The target is a bacterial toxin.

Target sequence: MASYKLSSAAESDLKRIWFRGLDEFGETQADAYYYRFIERFEQLAEQPYIAPAVDDIRQGYRRAVCGVDNIYYRIHGDSIKIMRVLGRQDAQLNL

Starting binder sequence: DNEEKEELKKELEELMKLLREKKKEYRKVKASGDDSEASKEKAEELLDEILEIMDKIHVVRRKLQ

A model of the two together, with the target as the first chain:
Amino acid sequence: MASYKLSSAAESDLKRIWFRGLDEFGETQADAYYYRFIERFEQLAEQPYIAPAVDDIRQGYRRAVCGVDNIYYRIHGDSIKIMRVLGRQDAQLNL
Amino acid sequence: DNEEKEELKKELEELMKLLREKKKEYRKVKASGDDSEASKEKAEELLDEILEIMDKIHVVRRKLQ
């Protein structure tokens, strides 16, 4: 069974995304967007190589899109680890 | 089976109720305007709990499909 884990930084990223969505768009949309990430993580765990490698940004990372954000992850054995979830403007932040 | 699905529906209702209660508590902490470290820590704990409950709801809904 394919699985994923979140780094502590990715957990913080998701919390930030949720509470900002609550403030900007309301509870229903914030919840729906959060669940899009969960479903996307599950898809990536099942098909880890479907998203392109971005070694030029960070060695060993792959980048998948979800909404207006990018999911950065690594493949680790039979699972994946979600390293960061960052908006496109935030790509200069610590990868 | 039908009995397993009824138990999952009960769990879902309980989780949704808990989620609403935690979100209400979170809004009260944020609306207080309290900038203390204790208030910030409480808000962070509530965010963790809210997302954990949302994760559990996702799992239960998937089982009901």

Every structure and every change in binding described here comes from prediction, and none has been measured.

M54Y + D55Q in the binder is predicted to weaken binding greatly relative to the starting design, which remains the baseline. Both positions lie in the binder's second helix. In the baseline, M54 rests against target D31, Y34 and Y35 and forms a backbone hydrogen bond with Y35, while D55 lies against target Y34 and hydrogen-bonds to it. The variant cannot be placed on the target with confidence, so its contacts are unknown. A rigid tyrosine ring may not fit where a flexible methionine does, but the loss of the aspartate could also contribute.

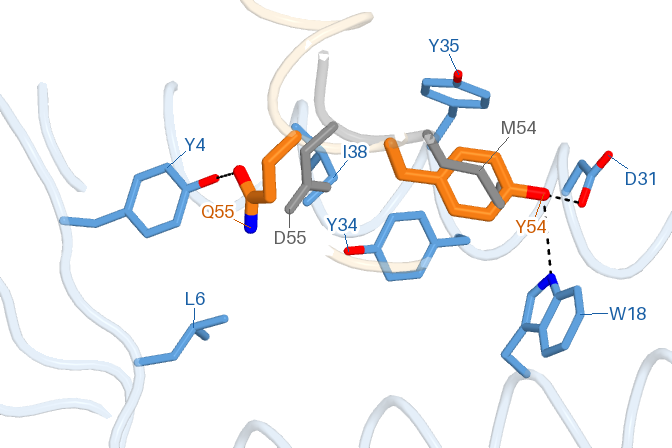
Binder mutations M54Y + D55Q near target D31, Y34 and Y35, with old side chains in gray, new ones in orange and target residues in blue. Dashes in these pictures mark polar contacts in a single prediction; some don't hold up in repeat predictions, and the text doesn't count them.

For R27N, the predicted affinity is compromised, and the baseline stands. Binder R27, in the first helix, forms a salt bridge with target E27, whereas N27 holds no lasting contact with the target. Asparagine is shorter than arginine and uncharged, so it probably lacks both the reach and the attraction needed to engage this glutamate.

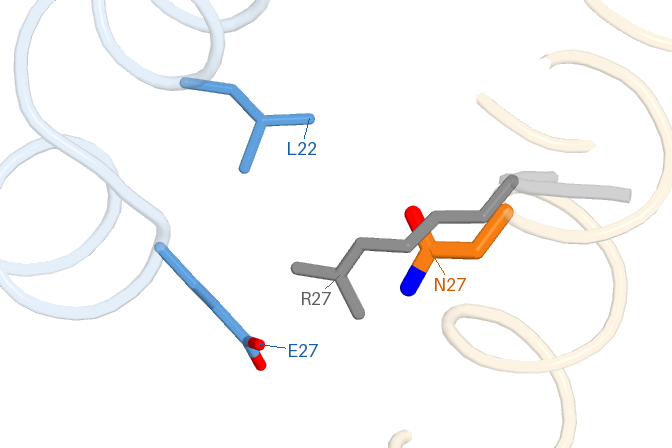
Binder mutation R27N, shown with target L22 and E27.

The M54L + R62K variant is computed to be beneficial and becomes the baseline. L54 keeps the methionine's contacts with target D31, Y34 and Y35, including the backbone hydrogen bond, and K62, near the end of the second helix, preserves the arginine's salt bridge to target E42. Elsewhere, binder Y26 gains a contact with target W18, and binder H58 stops packing against target E42. Leucine favors helices and is less flexible than methionine, so it may fill the same space at a smaller cost in ordering. The contacts at the mutated positions do not themselves explain the gain, however, and neither mutation can be credited alone.

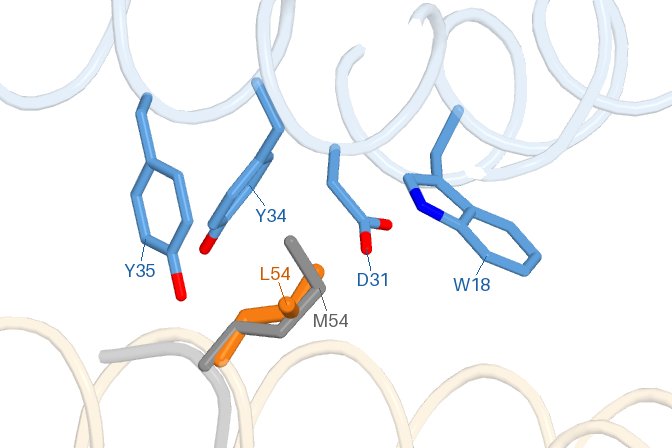
Binder mutation M54L among target W18, D31, Y34 and Y35.

E25Q is expected to leave binding about as it is, and it is not carried forward. Position 25 lies in the binder's first helix, where neither glutamate nor glutamine makes a persistent contact with the target. Removing a charge that has no partner across the interface appears to matter little.

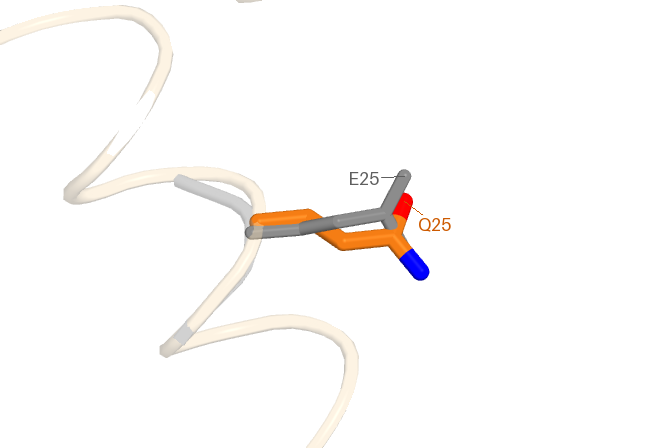
Binder mutation E25Q, with no target residue near enough to be drawn.

Modelled affinity for L54Y + D55Y is severely compromised, so the baseline is kept. The mutations replace the leucine that sits against target D31, Y34 and Y35 and the aspartate that hydrogen-bonds to Y34, and no reliable bound arrangement emerges. Adjacent new rings could well crowd a surface that already carries the target's own tyrosines. Y54 is common to this variant and M54Y + D55Q, which casts suspicion on it, although position 55 changes in both cases too.

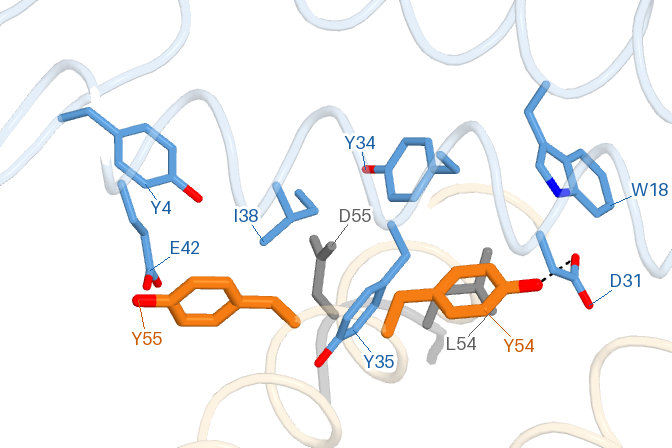
Binder mutations L54Y + D55Y, with target residues including D31, Y34, Y35 and I38.

The computed verdict on E44D is beneficial, and the mutation joins the baseline. Position 44, in the binder's second helix, forms a salt bridge with target K15 both before and after the change. Aspartate carries the same charge on a side chain shorter by one methylene group, which may hold the carboxylate in a better position or leave less flexibility to be lost on binding. This remains an inference, since the unchanged pairing does not account for the improvement.

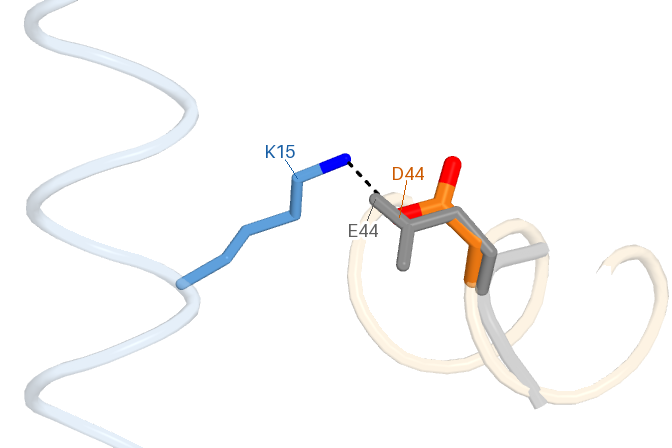
Binder mutation E44D beside target K15.

L51Y in the binder is predicted to weaken binding sharply and is discarded. In the baseline, L51 projects from the middle of the second helix and nestles among target L14, K15, W18 and Y34. With tyrosine there, the model finds no dependable way to seat the binder. The site appears to suit a compact, nonpolar side chain, whereas tyrosine brings a longer, flat ring and a hydroxyl that needs a polar partner. Because the mutation is made alone, the loss can be assigned to this position.

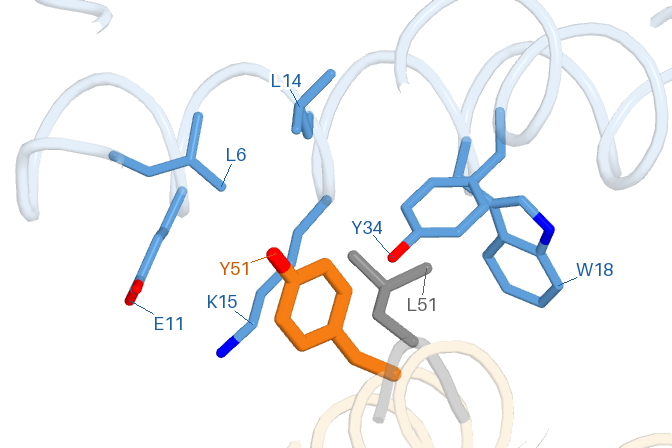
Binder mutation L51Y, surrounded by target residues including L14, K15, W18 and Y34.

Predicted affinity for L47F is also heavily compromised, and the baseline is unchanged. Binder L47 sits one helical turn before L51 and lies against target K15, W18 and F19. The phenylalanine variant yields no trustworthy structure of the complex. Its ring might seem a natural partner for the target's aromatic residues, and it is just as nonpolar as leucine, so the likelier difficulty is its size or shape.

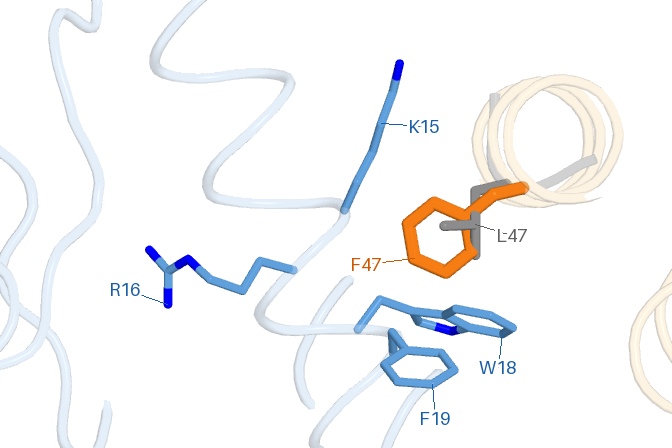
Binder mutation L47F, shown with target K15, R16, W18 and F19.

The D44E + L54A variant is computed to be strongly detrimental and is not adopted. In the baseline, D44 pairs with target K15 and L54 covers target D31, Y34 and Y35, but the variant's placement is too uncertain for contacts to be assigned. D44E merely restores the glutamate of the previous baseline, which has a well-defined interface, so the collapse points to L54A. Alanine's methyl group probably leaves empty much of the space that leucine or methionine fills against the target tyrosines.

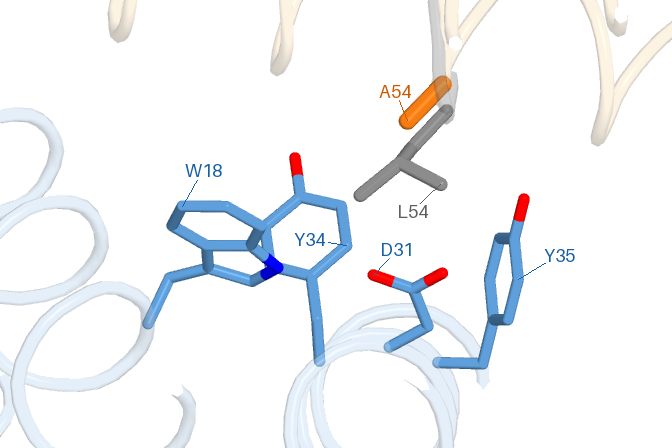
Binder mutation L54A near target W18, D31, Y34 and Y35, with the variant laid onto the earlier design's pose.

L51W + K62H is expected to weaken binding greatly, leaving the baseline in place. The mutations remove the leucine held among target L14, K15, W18 and Y34 and the lysine that pairs with target E42, and the binder again has no credible modelled position. Tryptophan is bulkier still than the tyrosine tried at 51, so crowding is a plausible cause. Histidine is also shorter than lysine and mostly uncharged at neutral pH, which could cost the salt bridge. The two effects cannot be separated here.

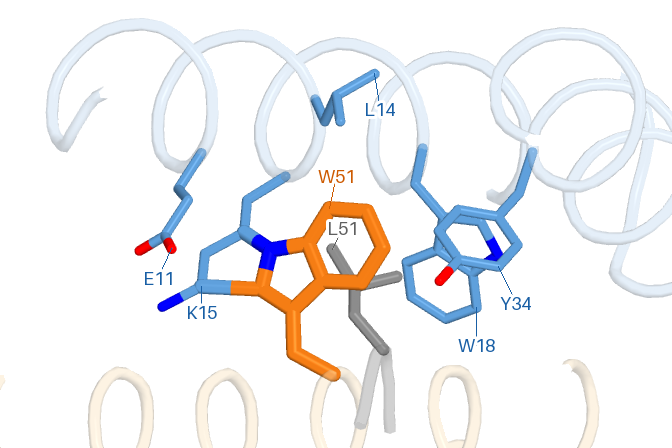
Binder mutation L51W, shown with target E11, L14, K15, W18 and Y34.

For Y26F + D55T, the modelled affinity is improved, and both mutations enter the baseline. In the binder's first helix, Y26 contacts target W18 and L22, and F26 keeps these while adding F19. Losing the hydroxyl may let the ring settle more fully into this nonpolar patch. In the second helix, T55 retains the hydrogen bond to target Y34 but no longer packs against it as the aspartate does, so a charge is evidently not required for that bond. Binder L51 also gains a backbone hydrogen bond with Y34 as L54 loses its own with Y35, suggesting a small shift of the helix. The benefit belongs to the pair, as neither mutation is tested separately.

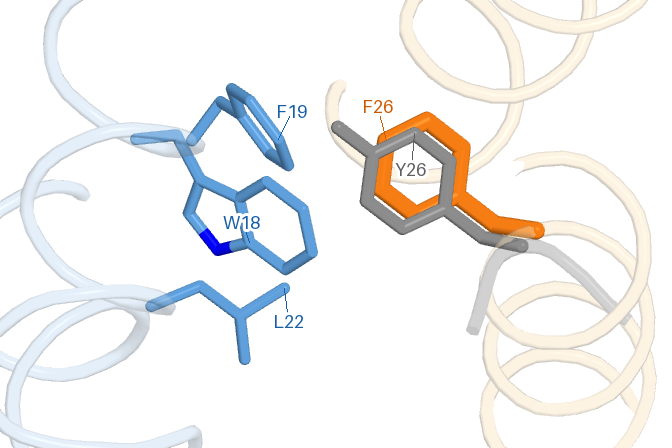
Binder mutation Y26F beside target W18, F19 and L22.

The computed effect of E25Q + E45Q is inconsequential, and the baseline is retained. Binder positions 25 and 45, in the first and second helices respectively, have no stable contact with the target as either glutamate or glutamine. The result agrees with that for E25Q alone and suggests that these charges contribute little to recognition.

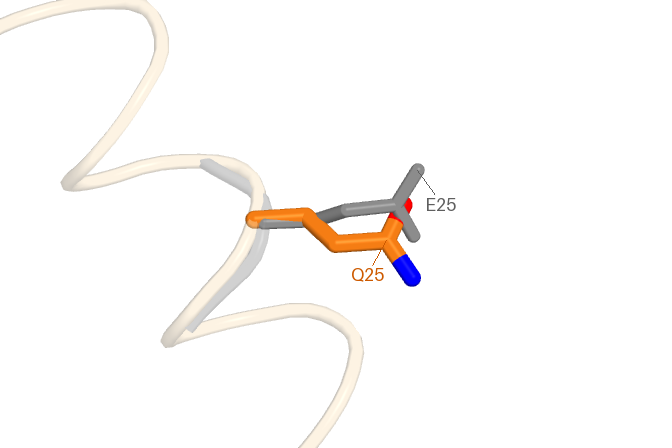
Binder mutation E25Q, which has no target residue close enough to show.

D48T + H58Y is predicted to leave binding roughly unchanged and is not taken forward. Both positions lie in the binder's second helix. D48 rests against target K15 and forms a salt bridge with it, whereas T48 offers only a hydrogen bond. H58, which in this baseline again packs against target E42, also contacts Y35 and I38 and hydrogen-bonds to E42. Y58 keeps all of these interactions and extends to target E39. A weaker link to K15 may be offset by broader contact at 58, or both changes may simply be mild. In this combination, at least, position 58 has room for a larger ring.

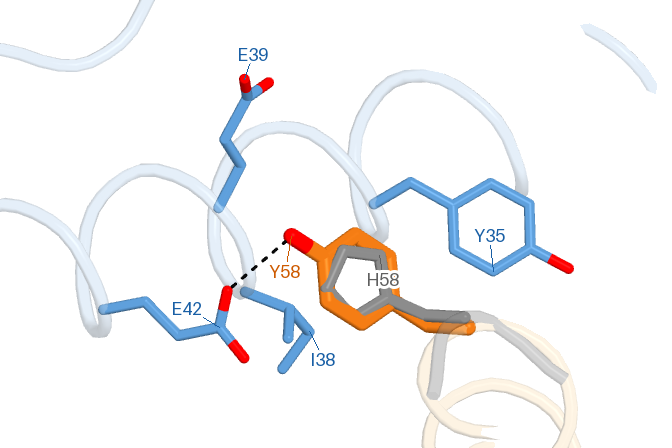
Binder mutation H58Y, shown with target Y35, I38, E39 and E42.

Predicted affinity for M16K is essentially unaltered, so the baseline stays. Position 16, in the binder's first helix, makes no sustained contact with the target before or after the mutation. Even the exchange of a nonpolar side chain for a charged one has little effect, presumably because it occurs outside the interface.

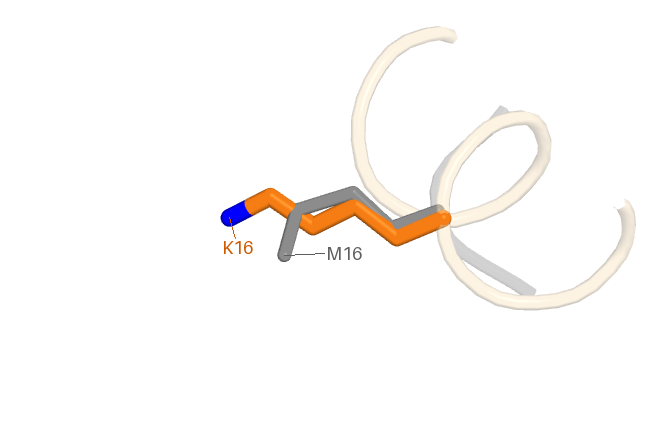
Binder mutation M16K, with no target residue within drawing distance.

The L51M + L54V variant is computed to be highly detrimental and is set aside. M51 still touches target W18 and Y34, but it loses the leucine's contacts with L14 and K15 and the backbone hydrogen bond to Y34. V54 keeps target Y34 and Y35 but no longer reaches D31. Packing also disappears between binder D48 and target K15 and between binder H58 and target E42, which suggests looser seating along the helix. Methionine lacks leucine's branched tip, and valine is shorter and less favorable in a helix. Either could be responsible, but together they indicate that nonpolar character alone is insufficient.

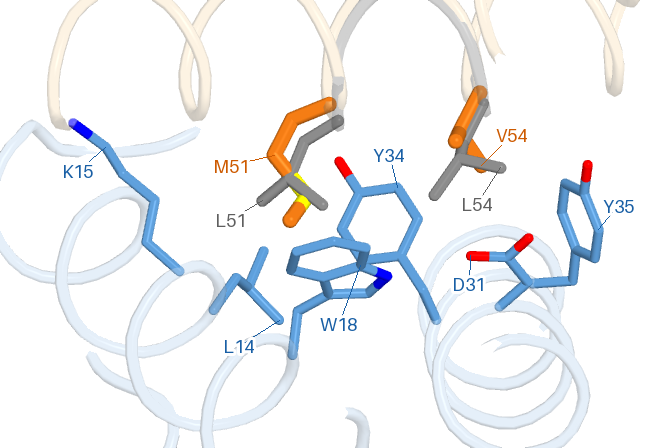
Binder mutations L51M + L54V among target L14, K15, W18, D31, Y34 and Y35.

L51F + I57V is expected to weaken binding greatly, and the baseline holds. F51 contacts the same target residues as the leucine, namely L14, K15, W18 and Y34, but the backbone hydrogen bond to Y34 is gone. Position 57, further along the second helix, only grazes target Y35 as either isoleucine or valine. Other packing is lost as well, between binder F26 and target L22, binder D48 and target K15, and binder H58 and target E42. The ring may wedge the binder slightly away from the target, a reading consistent with the tyrosine and tryptophan variants at 51, although a contribution from I57V cannot be excluded.

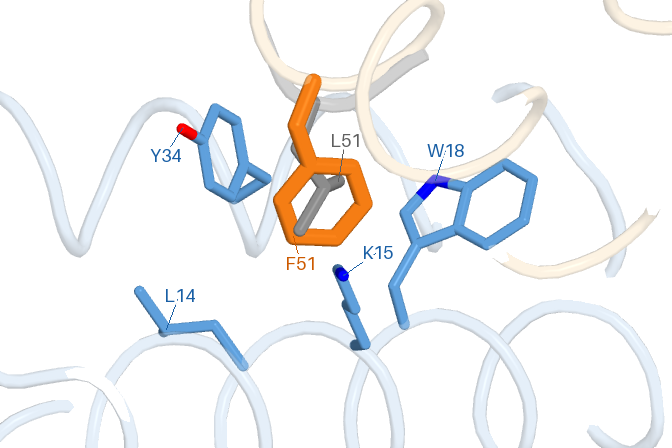
Binder mutation L51F, shown with target L14, K15, W18 and Y34.

The best design overall is therefore the baseline carrying Y26F + E44D + M54L + D55T + R62K. It is predicted to bind far better than the starting design, with a confidently modelled interface.

Final binder sequence: DNEEKEELKKELEELMKLLREKKKEFRKVKASGDDSEASKEKADELLDEILEILTKIHVVRKKLQ

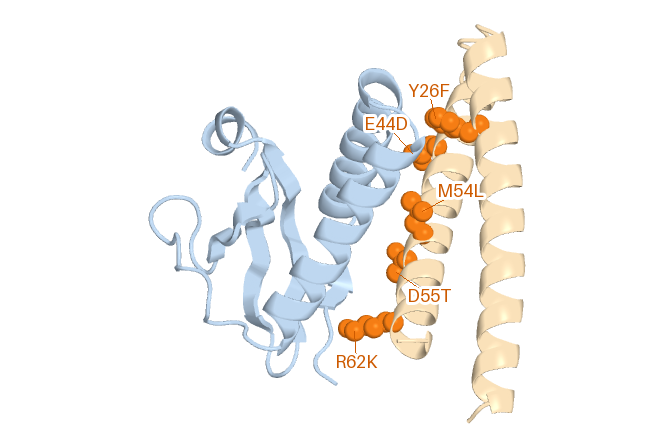
The whole final complex, with the target in pale blue, the binder in pale orange and the side chains that differ from the start as orange spheres.

Against this target, the predictions favor a closely fitted row of leucines at binder positions 47, 51 and 54, covering the surface around target W18, Y34 and Y35. Binder I50 and F26 add nonpolar contact with W18, and F26 also reaches target F19 and L22. A small hydrogen-bonding residue such as threonine suits position 55 opposite target Y34, while position 58 accepts histidine or, alongside D48T, tyrosine. Around this core they favor complementary charges, with binder D44 and D48 facing target K15, binder K23 facing target E27 and D31, binder R27 facing target E27, and binder K62 facing target E42. The changes tried at binder positions 16, 25 and 45 offer little. The predictions argue against aromatic rings at 47 and 51, against alanine at 54 and against a short, neutral residue at 27. Methionine at 51 and tyrosine or valine at 54 are also best avoided, although each is seen only in combination with another mutation.